A nanobody against a HicA family toxin

The surface covered by this nanobody spans a helix near the target's amino terminus, the end of another helix, and the carboxy-terminal tail. The target is a HicA family toxin of a type II toxin-antitoxin system, from a Chloroflexota bacterium. Every structure and outcome here comes from computational prediction, with nothing measured by assay.

Target sequence: MTLRSRYQRTLERIFARPTASDIRWAEVISLMRALDVEISEGSGSRVRFRRDTISAIVHRRHPRPVLSQPAVRTVANFFNDIGVSP

Starting nanobody: QVKLQQSGGGLVQPGGSLRLSCAASESFSLVVVAGWYRQAPGNQRELVATIIGDRRTNYADSVKGRFTISRDNAKNTVYLQMNNLEPGDTAVYYCNLKKLVDEEGLVDYWGQGTQVTVSS

Here is the predicted structure of the unmutated complex.
């Protein structure tokens, strides 16, 4: 029996249906950093994720520690585009 | 440690076909990129094909239209279908996986190599 990695468990939650409402920003940022994804903050509440030629923008609403459900879907699509899925 | 077992090489006449396989000892979950490289004697190892996730492919110009990379996540295997082979395709072919690993980030794994020889 193979133990599931922490990254695997986080990815499963990000891709879950129905869309999770409890995904924390810290979890997403940790996963992006492990994948060498460039993270930058734009004007307003925008956070940009970029790897190679693929990018996505999500809004981070302070002081909320969790992603909105549309942001979770955007992050899931970004992971799918860079070849990362559960 | 992920171990990669390659198979499917050999000797073939020009115009022939071969299918290379590369089976992983662990699940393809978190395999971000799979690829095939080749090295002929006296040359540097060169990229042949990559597949990102299960749908974005890139090919070296010299093999476009003749080679197809694919992956089967249920079998933890990546394939290289090689058609219309030419003598210039003669090389040792290596599979490569980039996998996200806890505490290490993206880690490269390489297969042992498979000889492909195209001669009349």
């Amino acid at each position: 029996m193979t133990l599931r990695s922490r990254y695997q468990r986080t990815l499963e939650r990000i891709f879950a249906r129905p869309t999770a409402s409890d995904i924390r920003w810290a979890e997403v940022i940790s996963l992006m950093r492990a994948l060498d994804v460039e993270i930058s903050e734009g004007s307003g509440s925008r956070v940009r994720f970029r790897r190679d030629t693929i990018s996505a923008i999500v809004h981070r609403r302070h002081p909320r520690p969790v992603l909105s459900q549309p942001a979770v879907r955007t992050v899931a699509n970004f992971f799918n585009d860079i070849g990362v899925s559960p | 440690q992920v171990k990669l077992q390659q198979s499917g090489g050999g000797l073939v006449q020009p115009g022939g076909s071969l299918r290379l396989s590369c089976a992983a000892s662990e699940s393809f979950s978190l395999v971000v990129v799979a690829g095939w490289y080749r090295q002929a004697p006296g040359n540097q190892r060169e990229l042949v094909a990559t597949i990102i996730g299960d749908r974005r492919t890139n090919y070296a110009d010299s093999v476009k239209g003749r080679f197809t990379i694919s992956r089967d996540n249920a079998k933890n295997t990546v394939y290289l279908q090689m058609n219309n082979l030419e003598p210039g395709d003669t090389a040792v072919y290596y599979c490569n996986l980039k996998k996200l690993v806890d505490e290490e980030g993206l880690v490269d794994y390489w297969g042992q190599g498979t000889q492909v020889t195209v001669s009349s």

Numbering is sequential along each chain, not by an antibody scheme. Initially the binder's CDR1 meets target Gln8 and Val84, CDR2 reaches target Ile54 through Arg56, and CDR3 covers target Ser5 to Tyr7, Ala34 and Leu35. Each design makes replacements in the running best, at first the starting nanobody, and is compared with it.

The first design is Asp54Asn + Asp102Tyr. Asp54 in CDR2 has no steady contact, while Asp102 in CDR3 lies against target Ser5, Arg6 and Tyr7 and hydrogen bonds to the Arg6 backbone. The complex is likely looser than with the running best. No reliable pose emerges, so contacts cannot explain the loss.

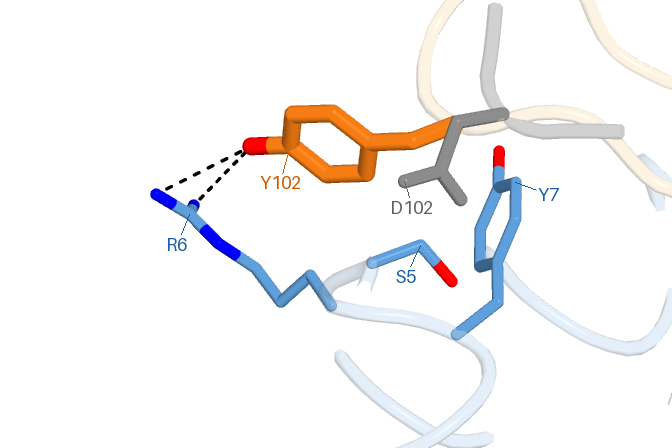
Asp102Tyr beside target Ser5, Arg6 and Tyr7, with the old side chain gray, the new one orange and the target's residues blue. Throughout, dashed lines are the polar contacts of just the one model drawn; some don't hold up in repeat predictions, and the text doesn't count them.

Ser29Pro replaces a CDR1 serine that hydrogen bonds to target Gln8. Carrying it, the binder is predicted to attach less firmly. Its placement is uncertain, but proline lacks the hydroxyl and restricts the backbone, and either could matter.

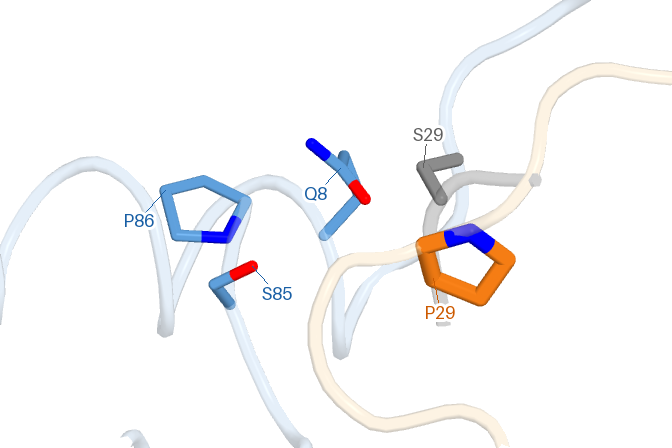
Ser29Pro laid onto the earlier design's pose, near target Gln8, Ser85 and Pro86.

Asp102Tyr + Glu103Pro alters the aspartate beside target Ser5 to Tyr7 and the glutamate that forms a salt bridge with target Arg6. The predicted effect on binding is a large improvement, and this becomes the running best. Tyr102 rests against target Arg6 and Tyr7, the backbone of Pro103 hydrogen bonds to Tyr7, and binder Leu106 gains a backbone-to-backbone bond with target Ala34. A broad ring and a stiffer loop may together seat CDR3 better, outweighing the lost salt bridge.

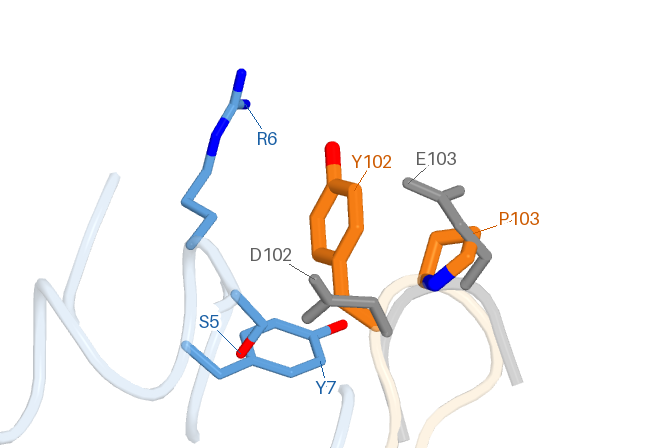
Asp102Tyr + Glu103Pro with target Ser5, Arg6 and Tyr7.

Ser29Gln returns to the serine bonded to target Gln8. The complex is likely tighter, and the replacement is carried forward. Gln29 lies against both Gln8 and Pro86 of the target, so its extra length seems to let it span the helix and the tail.

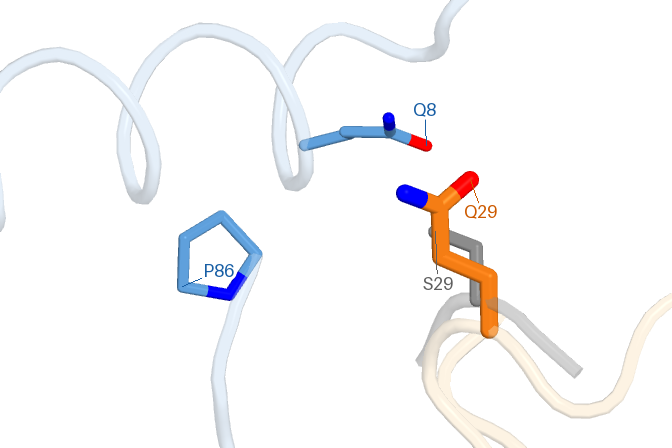
Ser29Gln with target Gln8 and Pro86.

Leu30Val shortens a CDR1 residue that also contacts target Gln8. The binder is expected to attach far less firmly. No dependable pose results; valine, branched close to the backbone, may lack the reach or shape needed.

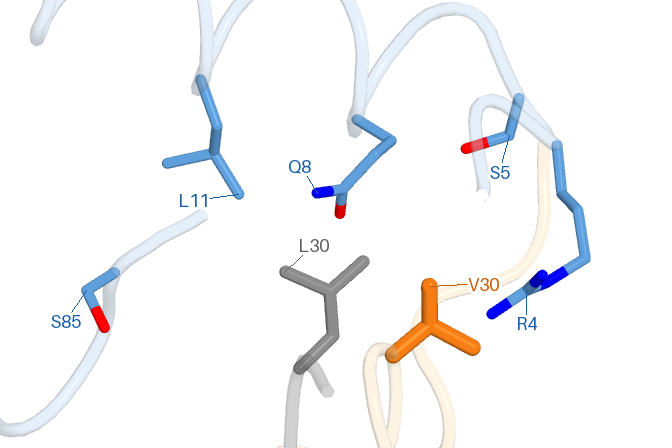
Leu30Val near target Ser5, Gln8 and Leu11.

Pro103Leu + Gly105Leu replaces the proline bonded to target Tyr7 and a CDR3 glycine that grazes target Tyr7 and Ala34. The computed effect is a large reduction in binding. The model cannot place this binder with confidence, and either lost rigidity or added bulk could be responsible.

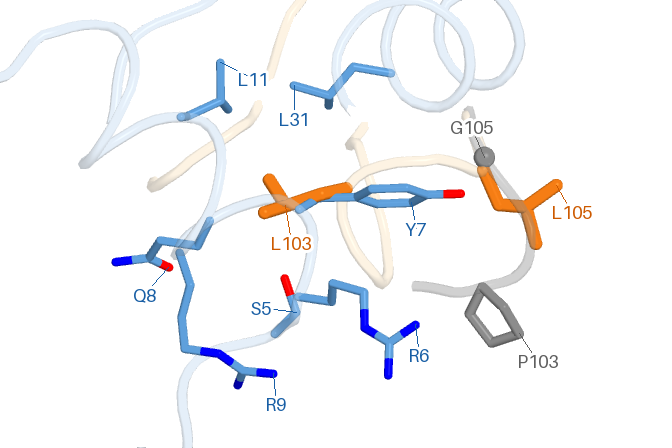
Pro103Leu + Gly105Leu laid onto the earlier design's pose, near target Arg6, Tyr7 and Leu31.

Gly53Tyr + Tyr102Phe changes a CDR2 glycine lightly touching target Gly83 and the tyrosine against target Arg6 and Tyr7. The complex is likely far looser. Without a trustworthy pose, the new ring at 53 cannot be separated from the missing hydroxyl at 102.

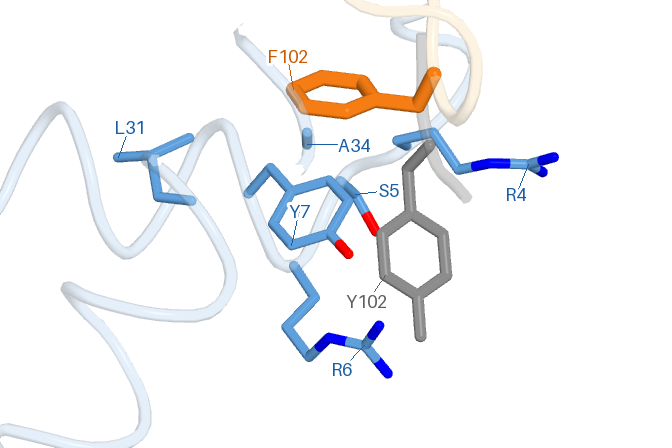
Tyr102Phe near target Ser5, Arg6 and Tyr7.

Gly53Ser changes only that glycine beside target Gly83. The binder is predicted to hold less firmly. Ser53 presses against Gly83, but binder Ile52 loses contact with target Ile82, suggesting that even a small side chain displaces the loop.

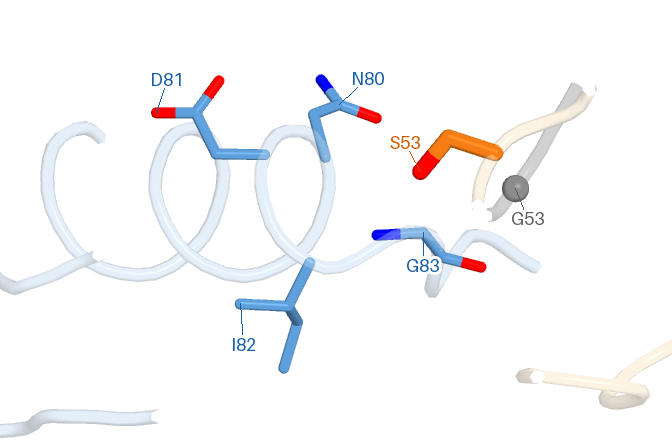
Gly53Ser beside target Asn80, Asp81, Ile82 and Gly83.

Gly53Gln + Gly105Ile replaces both glycines, one skimming target Gly83 and the other target Tyr7 and Ala34. The modelled effect is a large reduction in binding. No credible pose is found, which would fit crowding at either site.

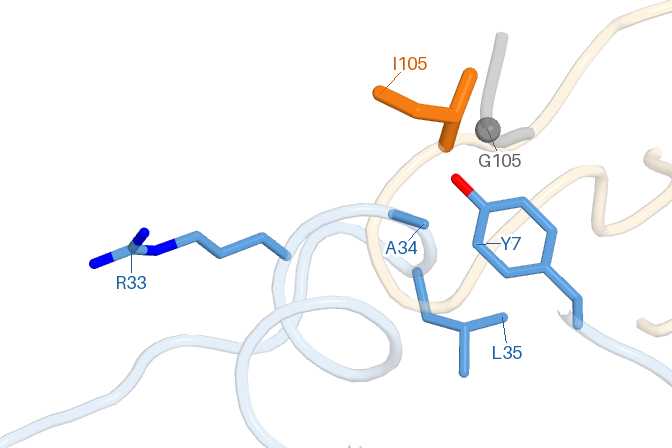
Gly105Ile laid onto the earlier design's pose, near target Tyr7, Ala34 and Leu35.

Val32Thr + Leu106Val alters a CDR1 valine against target Gly83 and Val84, and the leucine that contacts target Leu35 and bonds to the Ala34 backbone. The complex is likely looser. Thr32 keeps only Val84, and Val106 keeps only Leu35. The lost backbone bond is a plausible cause, though neither replacement is isolated.

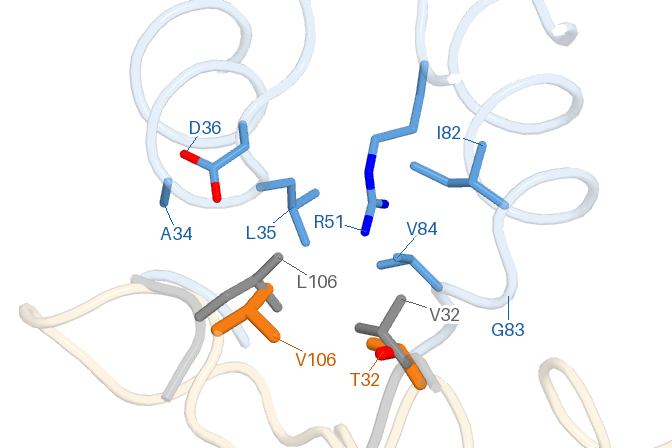
Val32Thr + Leu106Val near target Ala34, Leu35, Gly83 and Val84.

Tyr102Asp + Pro103Glu restores the original acids in place of the tyrosine against target Arg6 and Tyr7 and the proline bonded to Tyr7. The binder is expected to attach less firmly. Asp102 hydrogen bonds to target Ser5 and the backbone of Arg6 and Tyr7, but Glu103 only brushes Tyr7, and binder Gln29 leaves target Gln8. These polar bonds apparently do not make up for the fit of tyrosine and proline.

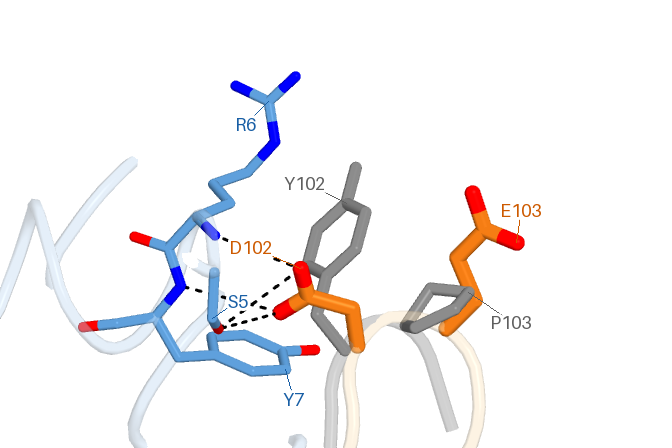
Tyr102Asp + Pro103Glu with target Ser5, Arg6 and Tyr7.

Asp54Asn + Arg55Gly replaces two CDR2 residues without steady target contacts. The predicted effect on binding is an improvement, giving a new running best. Asn54 hydrogen bonds to the backbone of target Asn80 and Asp81 and, along with binder Ile52, now contacts target Gly83. Unlike aspartate, asparagine can donate bonds to backbone carbonyls, while Gly55, still making no steady contact, may help the loop turn. Asp54Asn and Asp102Tyr lost ground together in the first design, so their value seems to depend on their neighbours.

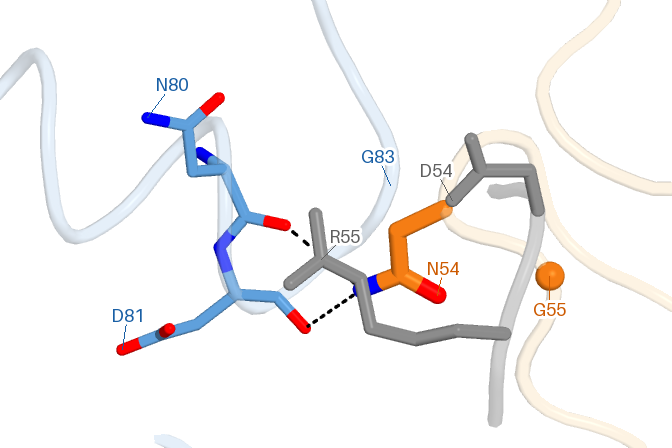
Asp54Asn + Arg55Gly with target Asn80, Asp81 and Gly83.

Gly105Asn changes only the glycine that grazes target Tyr7 and Ala34. The complex is likely far looser. Asn105 hydrogen bonds to Tyr7 and touches Ala34, but binder Pro103 and Leu106 lose their backbone bonds to those same residues. Together with the leucine and isoleucine designs, this suggests that the loop needs glycine's small size or backbone freedom.

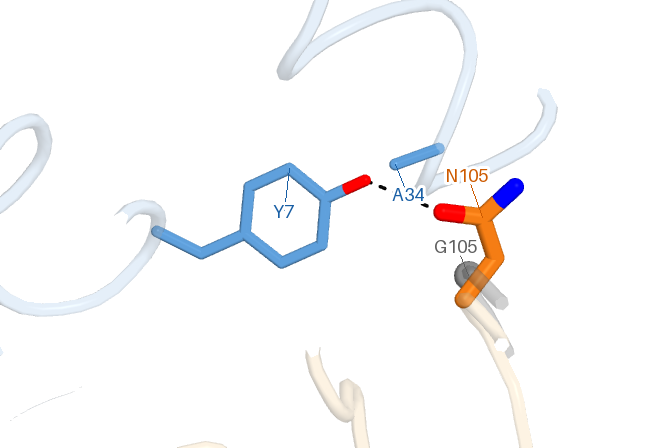
Gly105Asn with target Tyr7 and Ala34.

Phe28Leu + Val32Thr changes a CDR1 phenylalanine with no steady contact and the valine against target Val84. The binder is predicted to attach with about equal firmness, and the running best stays. Leu28 makes no steady contact either, and Thr32, shaped much like valine, keeps Val84. This hints that Leu106Val was the costlier half of the earlier pair.

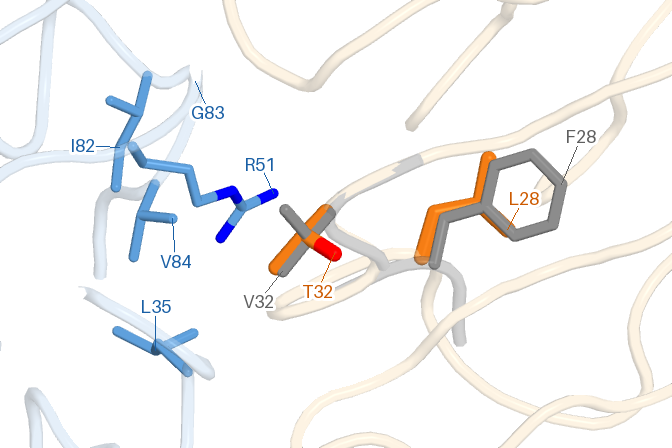
Phe28Leu + Val32Thr near target Ile82, Gly83 and Val84.

Val32Phe + Asn54Arg enlarges the valine against target Val84 and the asparagine that contacts target Gly83 and bonds to the Asn80 and Asp81 backbone. The computed effect is a large reduction in binding. Phe32 retains Val84, but Arg54 bonds only to Asn80, and binder Ile52 loses Gly83. Either larger side chain may push the binder off the tail.

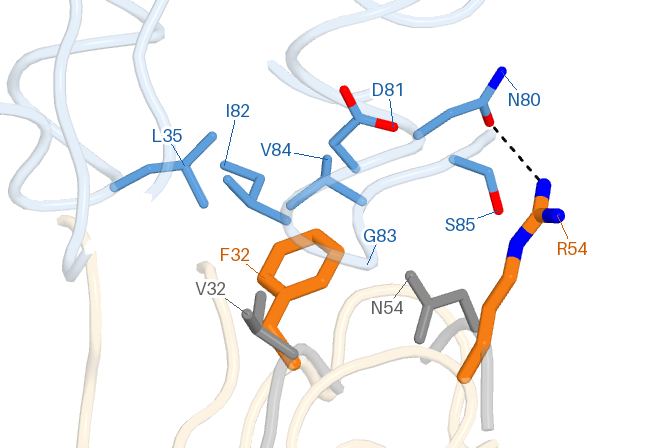
Val32Phe + Asn54Arg near target Asn80, Asp81, Gly83 and Val84.

Leu106Gln replaces the leucine that lies on target Leu35 and bonds to the Ala34 backbone. The complex is likely looser. Gln106 still contacts Leu35 and hydrogen bonds to target Asp36 and the backbone of Ala34 and Leu35. However, binder Val32 loses target Val84 and Pro103 loses its bond to target Tyr7, so satisfying the amide may shift the binder from its better seat.

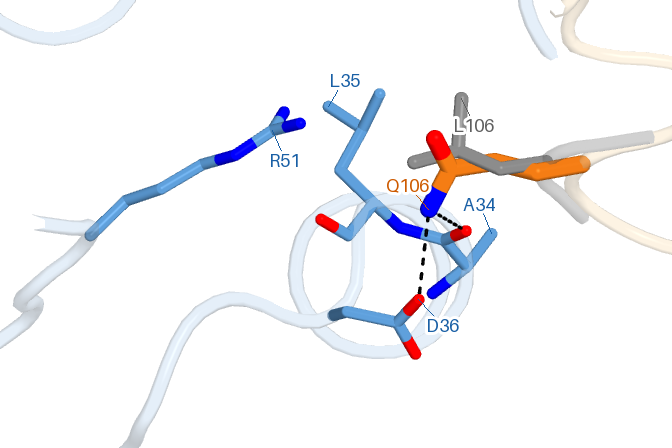
Leu106Gln with target Ala34, Leu35 and Asp36.

Tyr102Glu replaces the ring that covers target Arg6 and Tyr7 and, in the running best, hydrogen bonds to Arg6. The binder is expected to hold less firmly. Glu102 touches both residues, forms a salt bridge with Arg6 and bonds to its backbone, yet binder Pro103 loses its bond to Tyr7 and Asn54 loses target Gly83. Charge pairing seems a poor substitute for the tyrosine's fit.

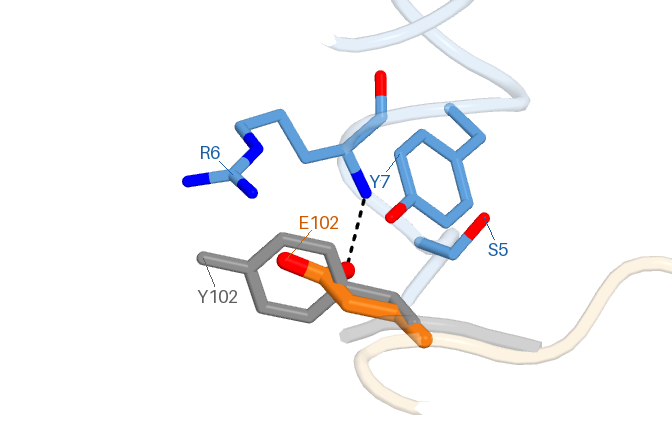
Tyr102Glu with target Ser5, Arg6 and Tyr7.

Tyr102His + Pro103Asp changes that same tyrosine against target Arg6 and Tyr7, and the proline bonded to Tyr7. The predicted effect is a large reduction in binding. His102 contacts only target Ser5 and Asp103 scarcely reaches Tyr7, so the pair appears to surrender most of its hold on the helix.

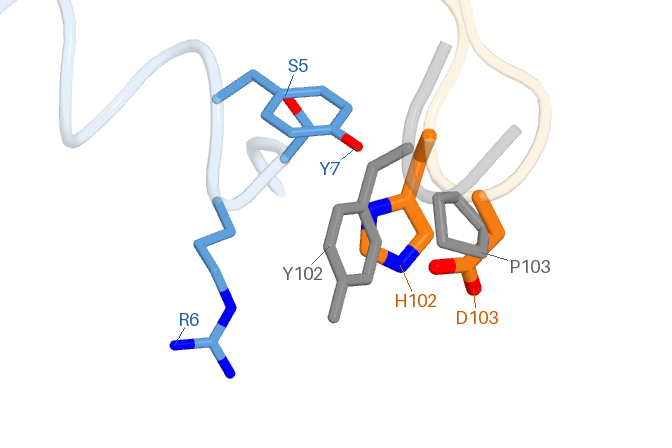
Tyr102His + Pro103Asp with target Ser5, Arg6 and Tyr7.

The best design overall carries Ser29Gln + Asp54Asn + Arg55Gly + Asp102Tyr + Glu103Pro. It is predicted to bind far better than the starting nanobody, with a confidently modelled interface.

Final nanobody: QVKLQQSGGGLVQPGGSLRLSCAASESFQLVVVAGWYRQAPGNQRELVATIIGNGRTNYADSVKGRFTISRDNAKNTVYLQMNNLEPGDTAVYYCNLKKLVYPEGLVDYWGQGTQVTVSS

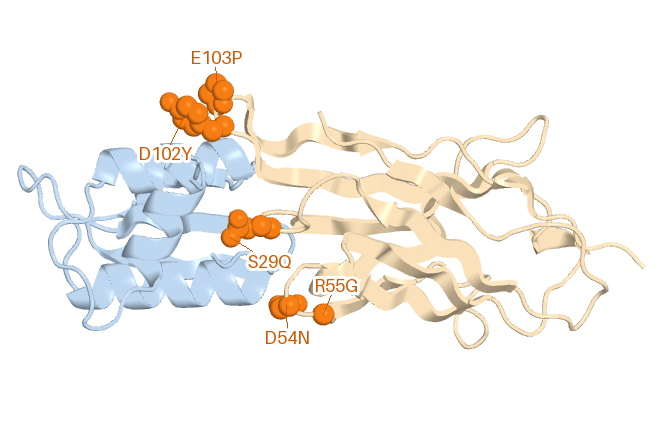
The final complex, with the target pale blue, the binder pale orange and the side chains that differ from the start as orange spheres.

Against this target, the predictions favor close-fitting, mostly uncharged side chains supported by backbone hydrogen bonds. In CDR3, they favor Tyr102 with Pro103 against target Arg6 and Tyr7, and leucine at 106 by target Ala34 and Leu35, where the untested Leu100 also sits. In CDR1, they favor the reach of Gln29 and Leu30 at target Gln8, and a small branched residue at 32, valine or apparently threonine, against target Val84. In CDR2, they favor Asn54, paired with Gly55, bonding to the backbone of target Asn80 and Asp81; the untested Ile52 and Arg56 complete that patch.

The predictions disfavor side chains at binder glycines 53 and 105, proline at 29, valine at 30, acids at 102 and 103, and the bulky pairing of Phe32 with Arg54. They also argue against adding a hydrogen bond or salt bridge at the expense of neighbouring contacts, particularly the backbone bonds of binder Pro103 and Leu106.